Nanobody substitutions against a DUF4219 domain-containing protein

The target is a DUF4219 domain-containing protein from the flowering plant group Pentapetalae, and the sequence used may be a single domain of it.

Target sequence: MASNNVPFQVPVLTKSNYDNWSLRMKAILGAHDVWEIVEKGFIEPENEGSLSQTQKDGLRDSRKRDKKALCLLYQGLDEDTFEKVVEATSAKEAWEKLRTSYKGADQVKKVRLKTLRG

The site is mostly helical. It runs from the target's basic K64, K67 and K68, across a largely nonpolar patch of L70, C71, Y74 and F82 beside Q75, to the acidic D78, E79, D80 and E83.

Starting nanobody: QVQLVESGGGLVRTGGSLRLSCAASGSISRSPIFKWYRQAPGLQREWIATILTKDLIDYASSVEGRFTGSRENEETVYLYLNNLEPEDTAVYYCEVRDWRTGQTYWGQGTQVTVSS

Here is the predicted structure of the unmutated complex.
Amino acid sequence: MASNNVPFQVPVLTKSNYDNWSLRMKAILGAHDVWEIVEKGFIEPENEGSLSQTQKDGLRDSRKRDKKALCLLYQGLDEDTFEKVVEATSAKEAWEKLRTSYKGADQVKKVRLKTLRG
Amino acid sequence: QVQLVESGGGLVRTGGSLRLSCAASGSISRSPIFKWYRQAPGLQREWIATILTKDLIDYASSVEGRFTGSRENEETVYLYLNNLEPEDTAVYYCEVRDWRTGQTYWGQGTQVTVSS
């Protein structure tokens, strides 16, 4: 069981700190035992009624872990970014949207800074 | 500035139920995140729930299954306390965080007392 003493403060994502933010956030998600569901995702069935009881139990666990991961991720976002990713259907989708949006912007800033110095 | 007012506390017997509410006023960002905490005499403040959206609510293990959070709108959240036990006696607080400044705001709290 994960400890209730794990900090609830999460790093704040900015346009210039994606690499550091992602490393710290992965560590927090790992401490809450939810990084795997973010990394690998899970399958949401179209018809839950056709699942066996074992499949329903596994699905319930995946949804719980996914919800926990989303709660942690969203607390590190500004309001505009939160609004853009809240439509994601999973923590994996939210994570990938953030990576695509911010990793590219971070790399562009680093290249521009080197150019200005050179 | 944001002001938070908790209400709905009171005296209830073991096994009883209460509905706590938290209402925010002032300059409130869109989709603020609310949290519920409680503090029993002589103990540290304990996190009990985080309410992000109407459908995305996280609970401490100590209250999961007995307490239910809900969100009415951008300014008001509830905490339904069911199957109350004397150990649930505490002052209950809500908190909201201002996304722009990172500053948190707390209410004055509402007392819940569970008698045998």

Numbering is sequential along each chain and follows no antibody scheme. Every structure and outcome here is computed, and no binding has been measured. Each mutant is made from the running best, initially the starting nanobody, and compared with it. All substitutions are in the binder.

1. In CDR2, binder L52 rests against target C71 and Y74. What does L52→I do? Prediction: The substitution is predicted to be neutral and is not kept. I52 retains both contacts and also reaches target F82. The two similarly sized hydrophobic side chains seem to suit this patch about equally.

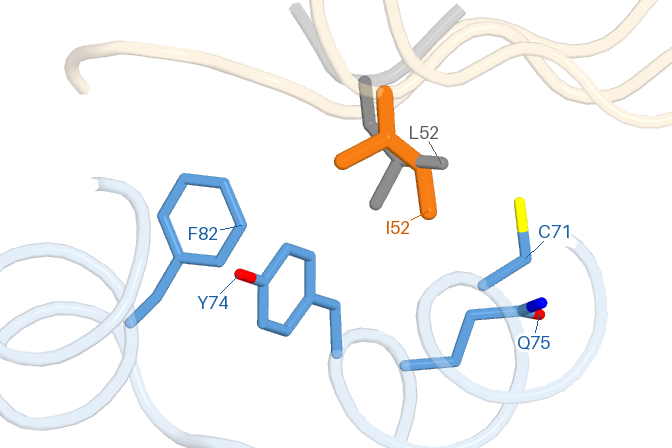
L52→I beside target C71, Y74, Q75 and F82, with the old side chain gray, the new one orange and target residues blue. Only one of the repeated predictions is pictured each time, with dashes for its possible hydrogen bonds; the discussion ignores those that don't recur across predictions.

2. Binder S31 in CDR1 touches target F82, while L52 lies on target C71 and Y74. How does S31→H/L52→I fare? Prediction: The pair is predicted to be beneficial and becomes the running best. H31 contacts target F82 and E83 and hydrogen-bonds to E83, while I52 again reaches F82. Binder D55 gains a backbone hydrogen bond with target K67. Since I52 alone is neutral, the gain probably comes from histidine, whose ring offers both a packing surface and polar atoms.

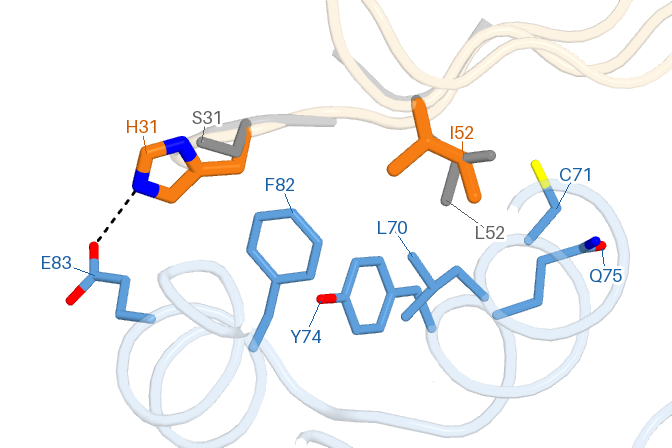
S31→H/L52→I with target C71, Y74, F82 and E83.

3. Binder I57 in CDR2 only grazes target C71, and T101 in CDR3 has no lasting target contact. What follows from I57→A/T101→S? Prediction: A beneficial effect is predicted, and both substitutions join the running best. A57 still grazes C71, S101 finds no steady partner, and binder D55 loses its bond to target K67. The contacts do not explain the gain.

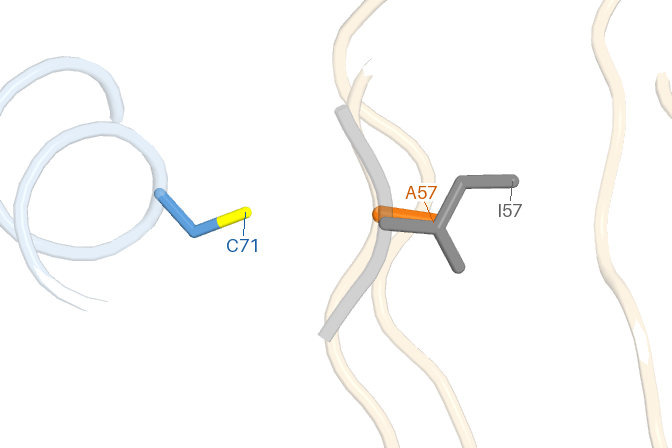
I57→A next to target C71.

4. In CDR2, binder D55 brushes target K67, while D58 lies against target K68 and C71 and forms a salt bridge with K68. What is the effect of D55→P/D58→G? Prediction: This mutant is predicted to be strongly deleterious. It has no reliable pose from which to read contacts. Glycine removes the charge that pairs with K68, and proline may strain the loop, so either could be responsible.

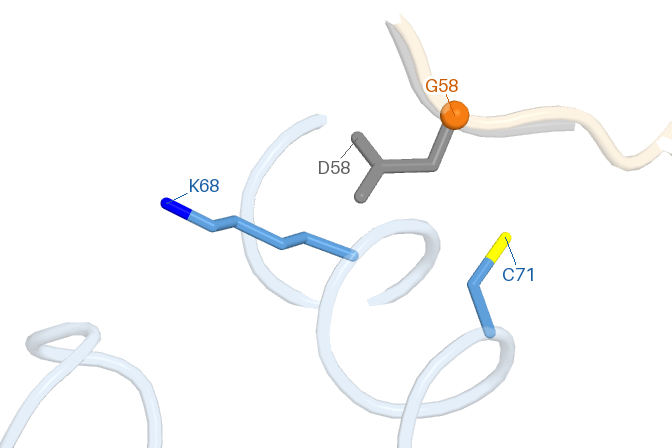
D58→G with target K68 and C71.

5. Binder L56 in CDR2 nestles among target K67, L70, C71 and Y74, and its neighbor A57 just reaches C71. What happens with L56→I/A57→P? Prediction: The change is predicted to be strongly deleterious, and the binder cannot be placed with confidence. Isoleucine branches closer to the backbone and may fit poorly here, or proline may distort the backbone beside it.

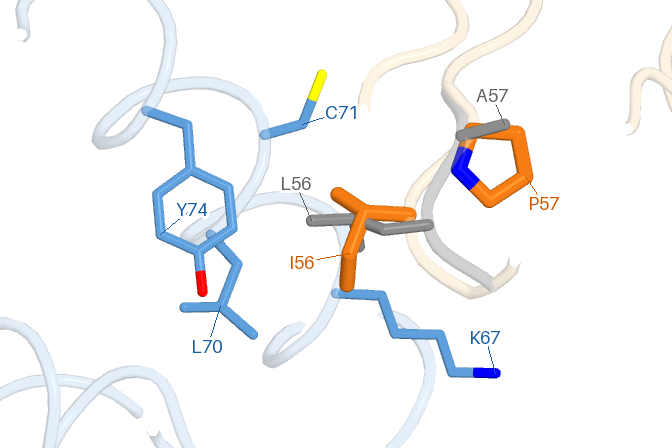
L56→I/A57→P among target K67, L70, C71 and Y74.

6. Binder R30 in CDR1 forms salt bridges with target E79, D80 and E83, and also meets E79 through packing and a backbone hydrogen bond. Binder A57 skims target C71. How does R30→I/A57→V compare? Prediction: The predicted effect is strongly deleterious, with no dependable model of the complex. Losing a positive charge that faces an acidic cluster is the likelier cause, although valine's share is not isolated.

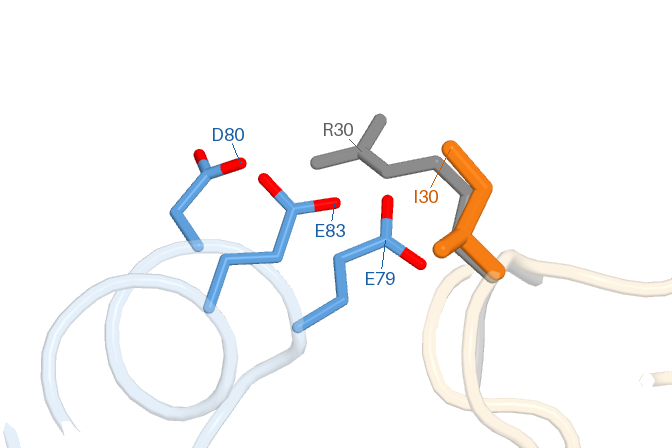
R30→I with target E79, D80 and E83.

7. Binder T53 in CDR2 lightly touches target F82 and V86, and R100 in CDR3 makes a salt bridge with target E79. What does T53→A/R100→K do? Prediction: It is predicted to be deleterious. A53 has no steady contact, and K100 only brushes E79. Lysine keeps the charge but may lack the reach and geometry of arginine, and trimming the threonine could also contribute.

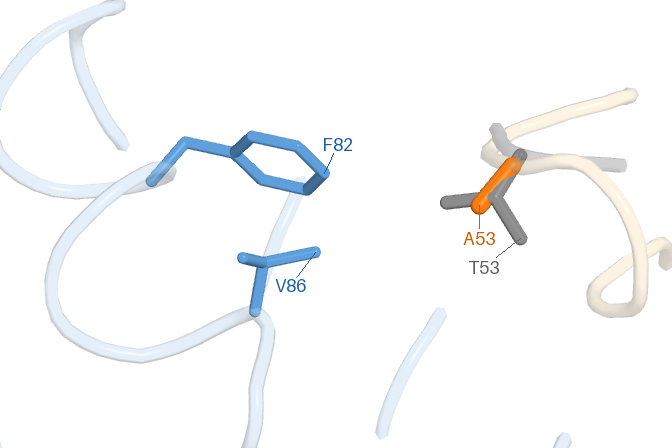
T53→A near target F82 and V86.

8. Binder S29 in CDR1 and T50 in CDR2 make glancing contact with target E79 and Q75, respectively. What comes of S29→F/T50→Y? Prediction: A deleterious effect is predicted. F29 still hardly meets E79, while Y50 presses against target P7 and Q75. Elsewhere, binder K35 loses its hydrogen bond to target Q75, D58 its salt bridge to target K68, and W99 its contact with target L77. The added bulk appears to disturb more useful interactions than it creates.

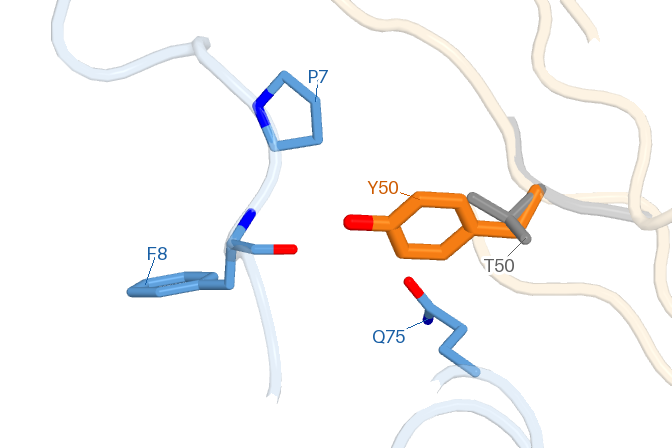
T50→Y with target P7, F8 and Q75.

9. Binder R30 pairs with target E79, D80 and E83, while D58 pairs with target K68 and touches target C71. What is expected of R30→Q/D58→E? Prediction: The mutant is predicted to be strongly deleterious, and its placement is uncertain. Glutamine can hydrogen-bond but cannot form salt bridges, and glutamate may carry its charge too far out for K68. The two effects cannot be separated.

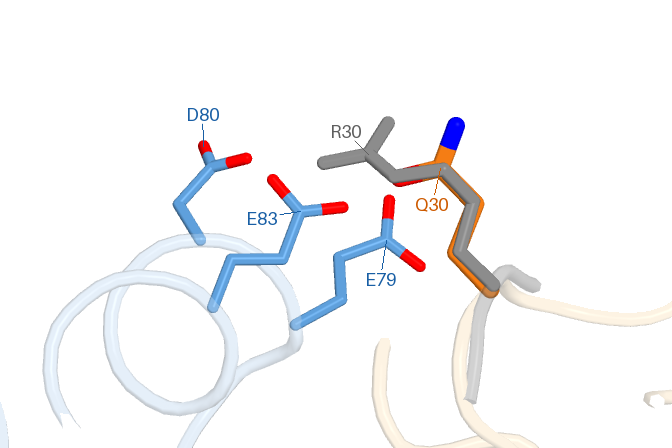
R30→Q beside target E79, D80 and E83.

10. Binder I52 sits on target C71, Y74 and F82, and R100 forms a salt bridge with target E79. How does I52→G/R100→Q fare? Prediction: Together they are predicted to be strongly deleterious, and no convincing pose emerges. Glycine probably leaves the nonpolar patch uncovered and loosens CDR2, while glutamine gives up a charge attraction.

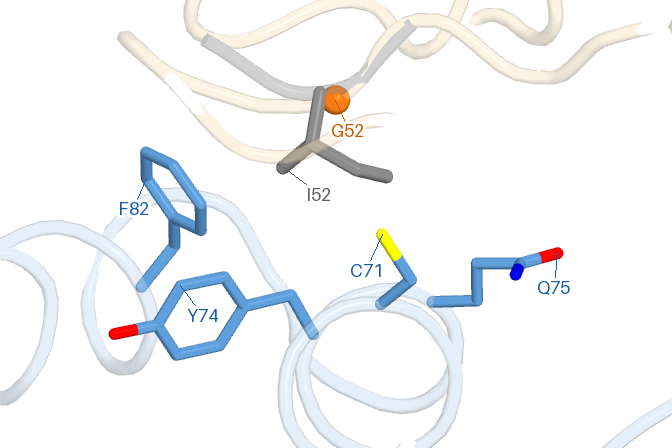
I52→G with target C71, Y74, Q75 and F82.

11. In CDR3, binder R97 hydrogen-bonds to the backbone of target Q75, and W99 leans on target L77 and D78. What does R97→D/W99→Y bring? Prediction: The result is predicted to be strongly deleterious, leaving the arrangement of the complex unresolved. Aspartate cannot replace arginine as a hydrogen-bond donor and may be repelled by the nearby target acids. The smaller ring at 99 may also play a part.

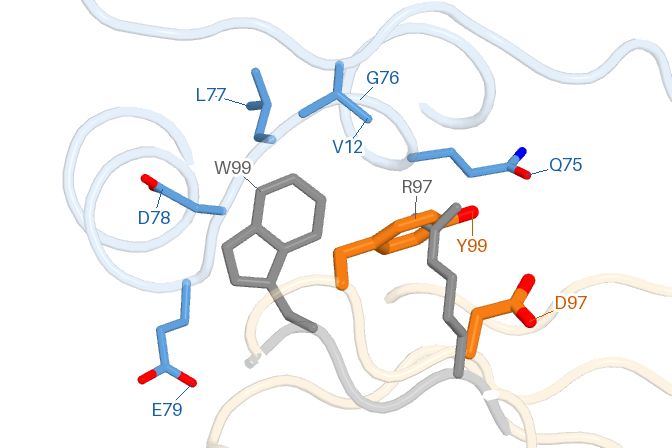
R97→D/W99→Y near target Q75, G76, L77, D78 and E79.

12. Binder T50 grazes target Q75, and L56 contacts target K67, L70, C71 and Y74. What is the effect of T50→N/L56→Q? Prediction: This pair is predicted to be strongly deleterious and yields no trustworthy pose. A polar amide is plausibly a poor match for the nonpolar surface that leucine covers. That agrees with mutant 5 in pointing to L56, though neither changes it alone.

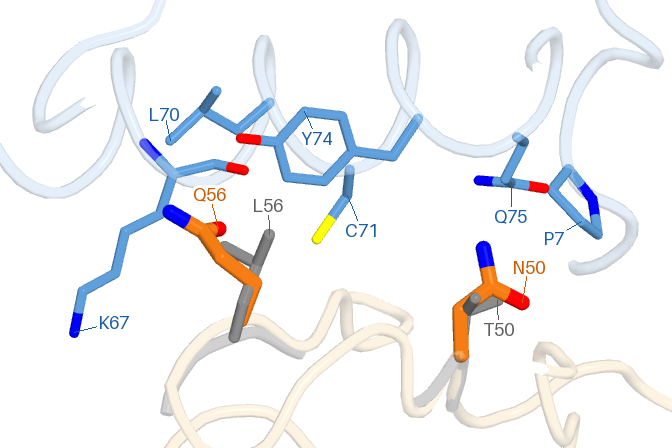
T50→N/L56→Q with target K67, L70, C71, Y74 and Q75.

13. Binder H31 contacts target F82 and hydrogen-bonds to target E83, while I52 covers target C71, Y74 and F82. What happens with H31→S/I52→F? Prediction: A strongly deleterious effect is predicted, and the binder shifts. F52 now lies on target K68, C71 and L72, and S31 merely skims target Q75. Binder P32 and L56 pick up contacts, but R30 loses its packing and backbone bond with target E79 and its salt bridge with target D80. Since serine at 31 supports the starting pose, the bulky phenylalanine is the likelier cause of the shift.

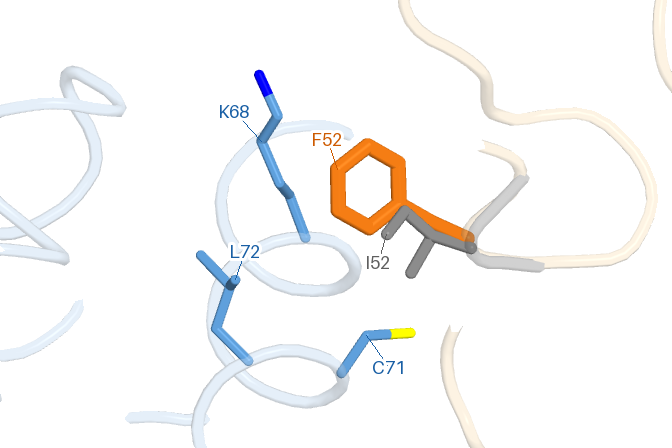
I52→F with target K68, C71 and L72.

14. Binder S29 brushes target E79, and H31 rests on target F82 and E83, hydrogen-bonding to the latter. How does S29→Y/H31→N compare? Prediction: The combination is predicted to be deleterious. Y29 lies against E79 and hydrogen-bonds to it, but N31 keeps only the F82 contact. Binder R30 also loses its backbone bond to E79 and its salt bridge to target D80. The new bond seems not to repay these losses, and tyrosine may compete with R30.

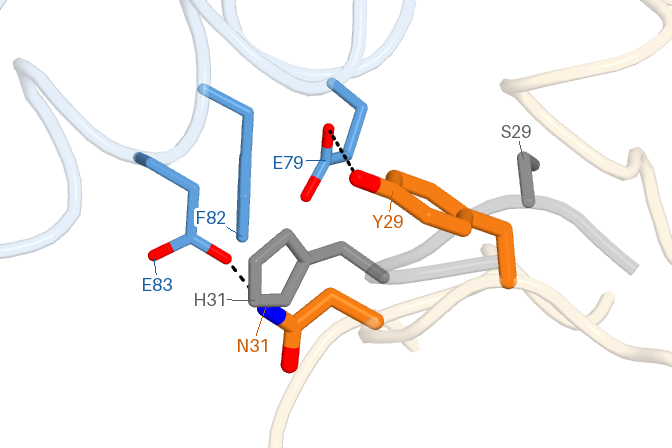
S29→Y/H31→N beside target E79, F82 and E83.

15. Binder T53 makes faint contact with target F82 and V86, while D58 touches target C71 and forms a salt bridge with target K68. What does T53→S/D58→G do? Prediction: It is predicted to be strongly deleterious, with no well-defined pose. Mutant 4 shares both D58→G and this outcome, which suggests that the aspartate matters, through its charge or by restraining the backbone more than glycine does.

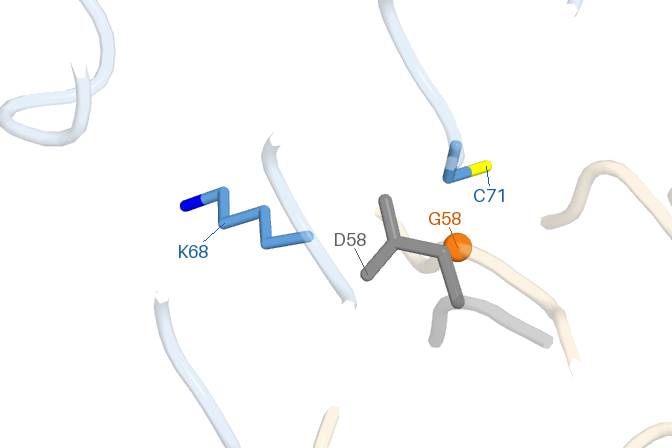
D58→G next to target K68 and C71.

16. Binder W99 in CDR3 lies against target L77 and D78. What follows from W99→R? Prediction: This single substitution is predicted to be strongly beneficial and enters the running best. R99 hydrogen-bonds to the backbone of target Y74 and L77 and runs alongside target D78, E79 and F82. Arginine probably suits this spot because its flexible chain brings hydrogen-bond donors to backbone carbonyls and a positive charge to an acidic surface.

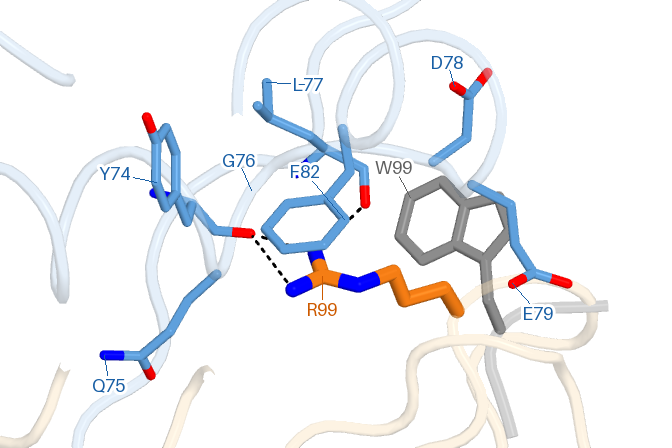
W99→R among target Y74, L77, D78, E79 and F82.

17. Binder Q103 in CDR3 has no persistent contact with the target. What is the effect of Q103→R? Prediction: The substitution is predicted to be neutral and is not carried forward. R103 finds no steady partner either, which suggests that extra positive charge does little unless it is placed against the target.

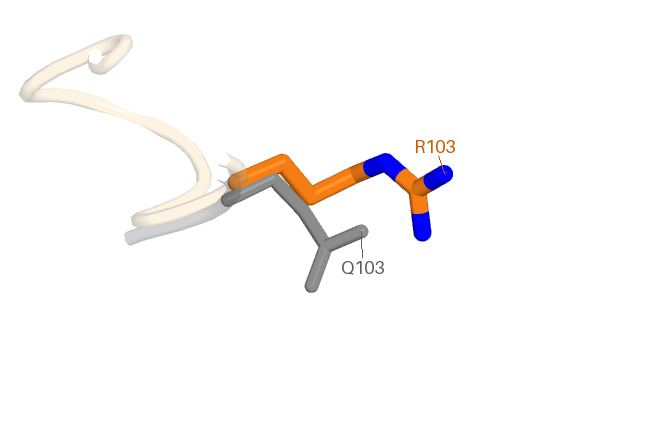
Q103→R, with no target residue near enough to be drawn.

The best design overall is mutant 16, which carries S31→H/L52→I/I57→A/W99→R/T101→S and is predicted to be far better than the starting nanobody.

Final sequence: QVQLVESGGGLVRTGGSLRLSCAASGSISRHPIFKWYRQAPGLQREWIATIITKDLADYASSVEGRFTGSRENEETVYLYLNNLEPEDTAVYYCEVRDRRSGQTYWGQGTQVTVSS

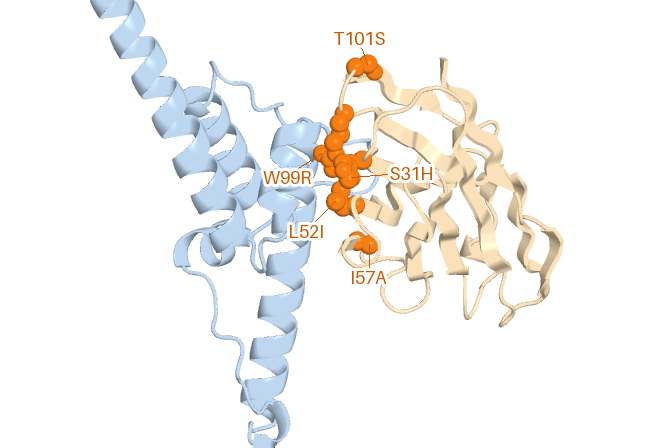
The whole final complex, with the target pale blue, the binder pale orange and side chains that differ from the start as orange spheres.

The predictions favor a binder with a hydrophobic center and oppositely charged flanks. At the center, they favor medium aliphatic side chains: leucine or isoleucine at 52 and leucine at 56, over target C71 and Y74. Toward the target's acidic side, they favor arginine at 30, 99 and 100, with histidine at 31 spanning target F82 and E83. R99 has the clearest support, since the others are judged from paired substitutions. Toward the basic side, they favor aspartate at 58 facing target K68.

Binder K35 and R97 supply hydrogen bonds to target Q75. In the final model, binder E64 also pairs with target K64, and framework residues Y37, E46, W47 and A60 meet the target's N-terminal loop, though no mutant tests these framework positions.

The predictions disfavor mutants that remove the paired charges, put glycine or proline into CDR2, make position 56 polar, or crowd positions 29, 50 or 52 with aromatic rings. A new contact appears most useful when it leaves the existing ones in place.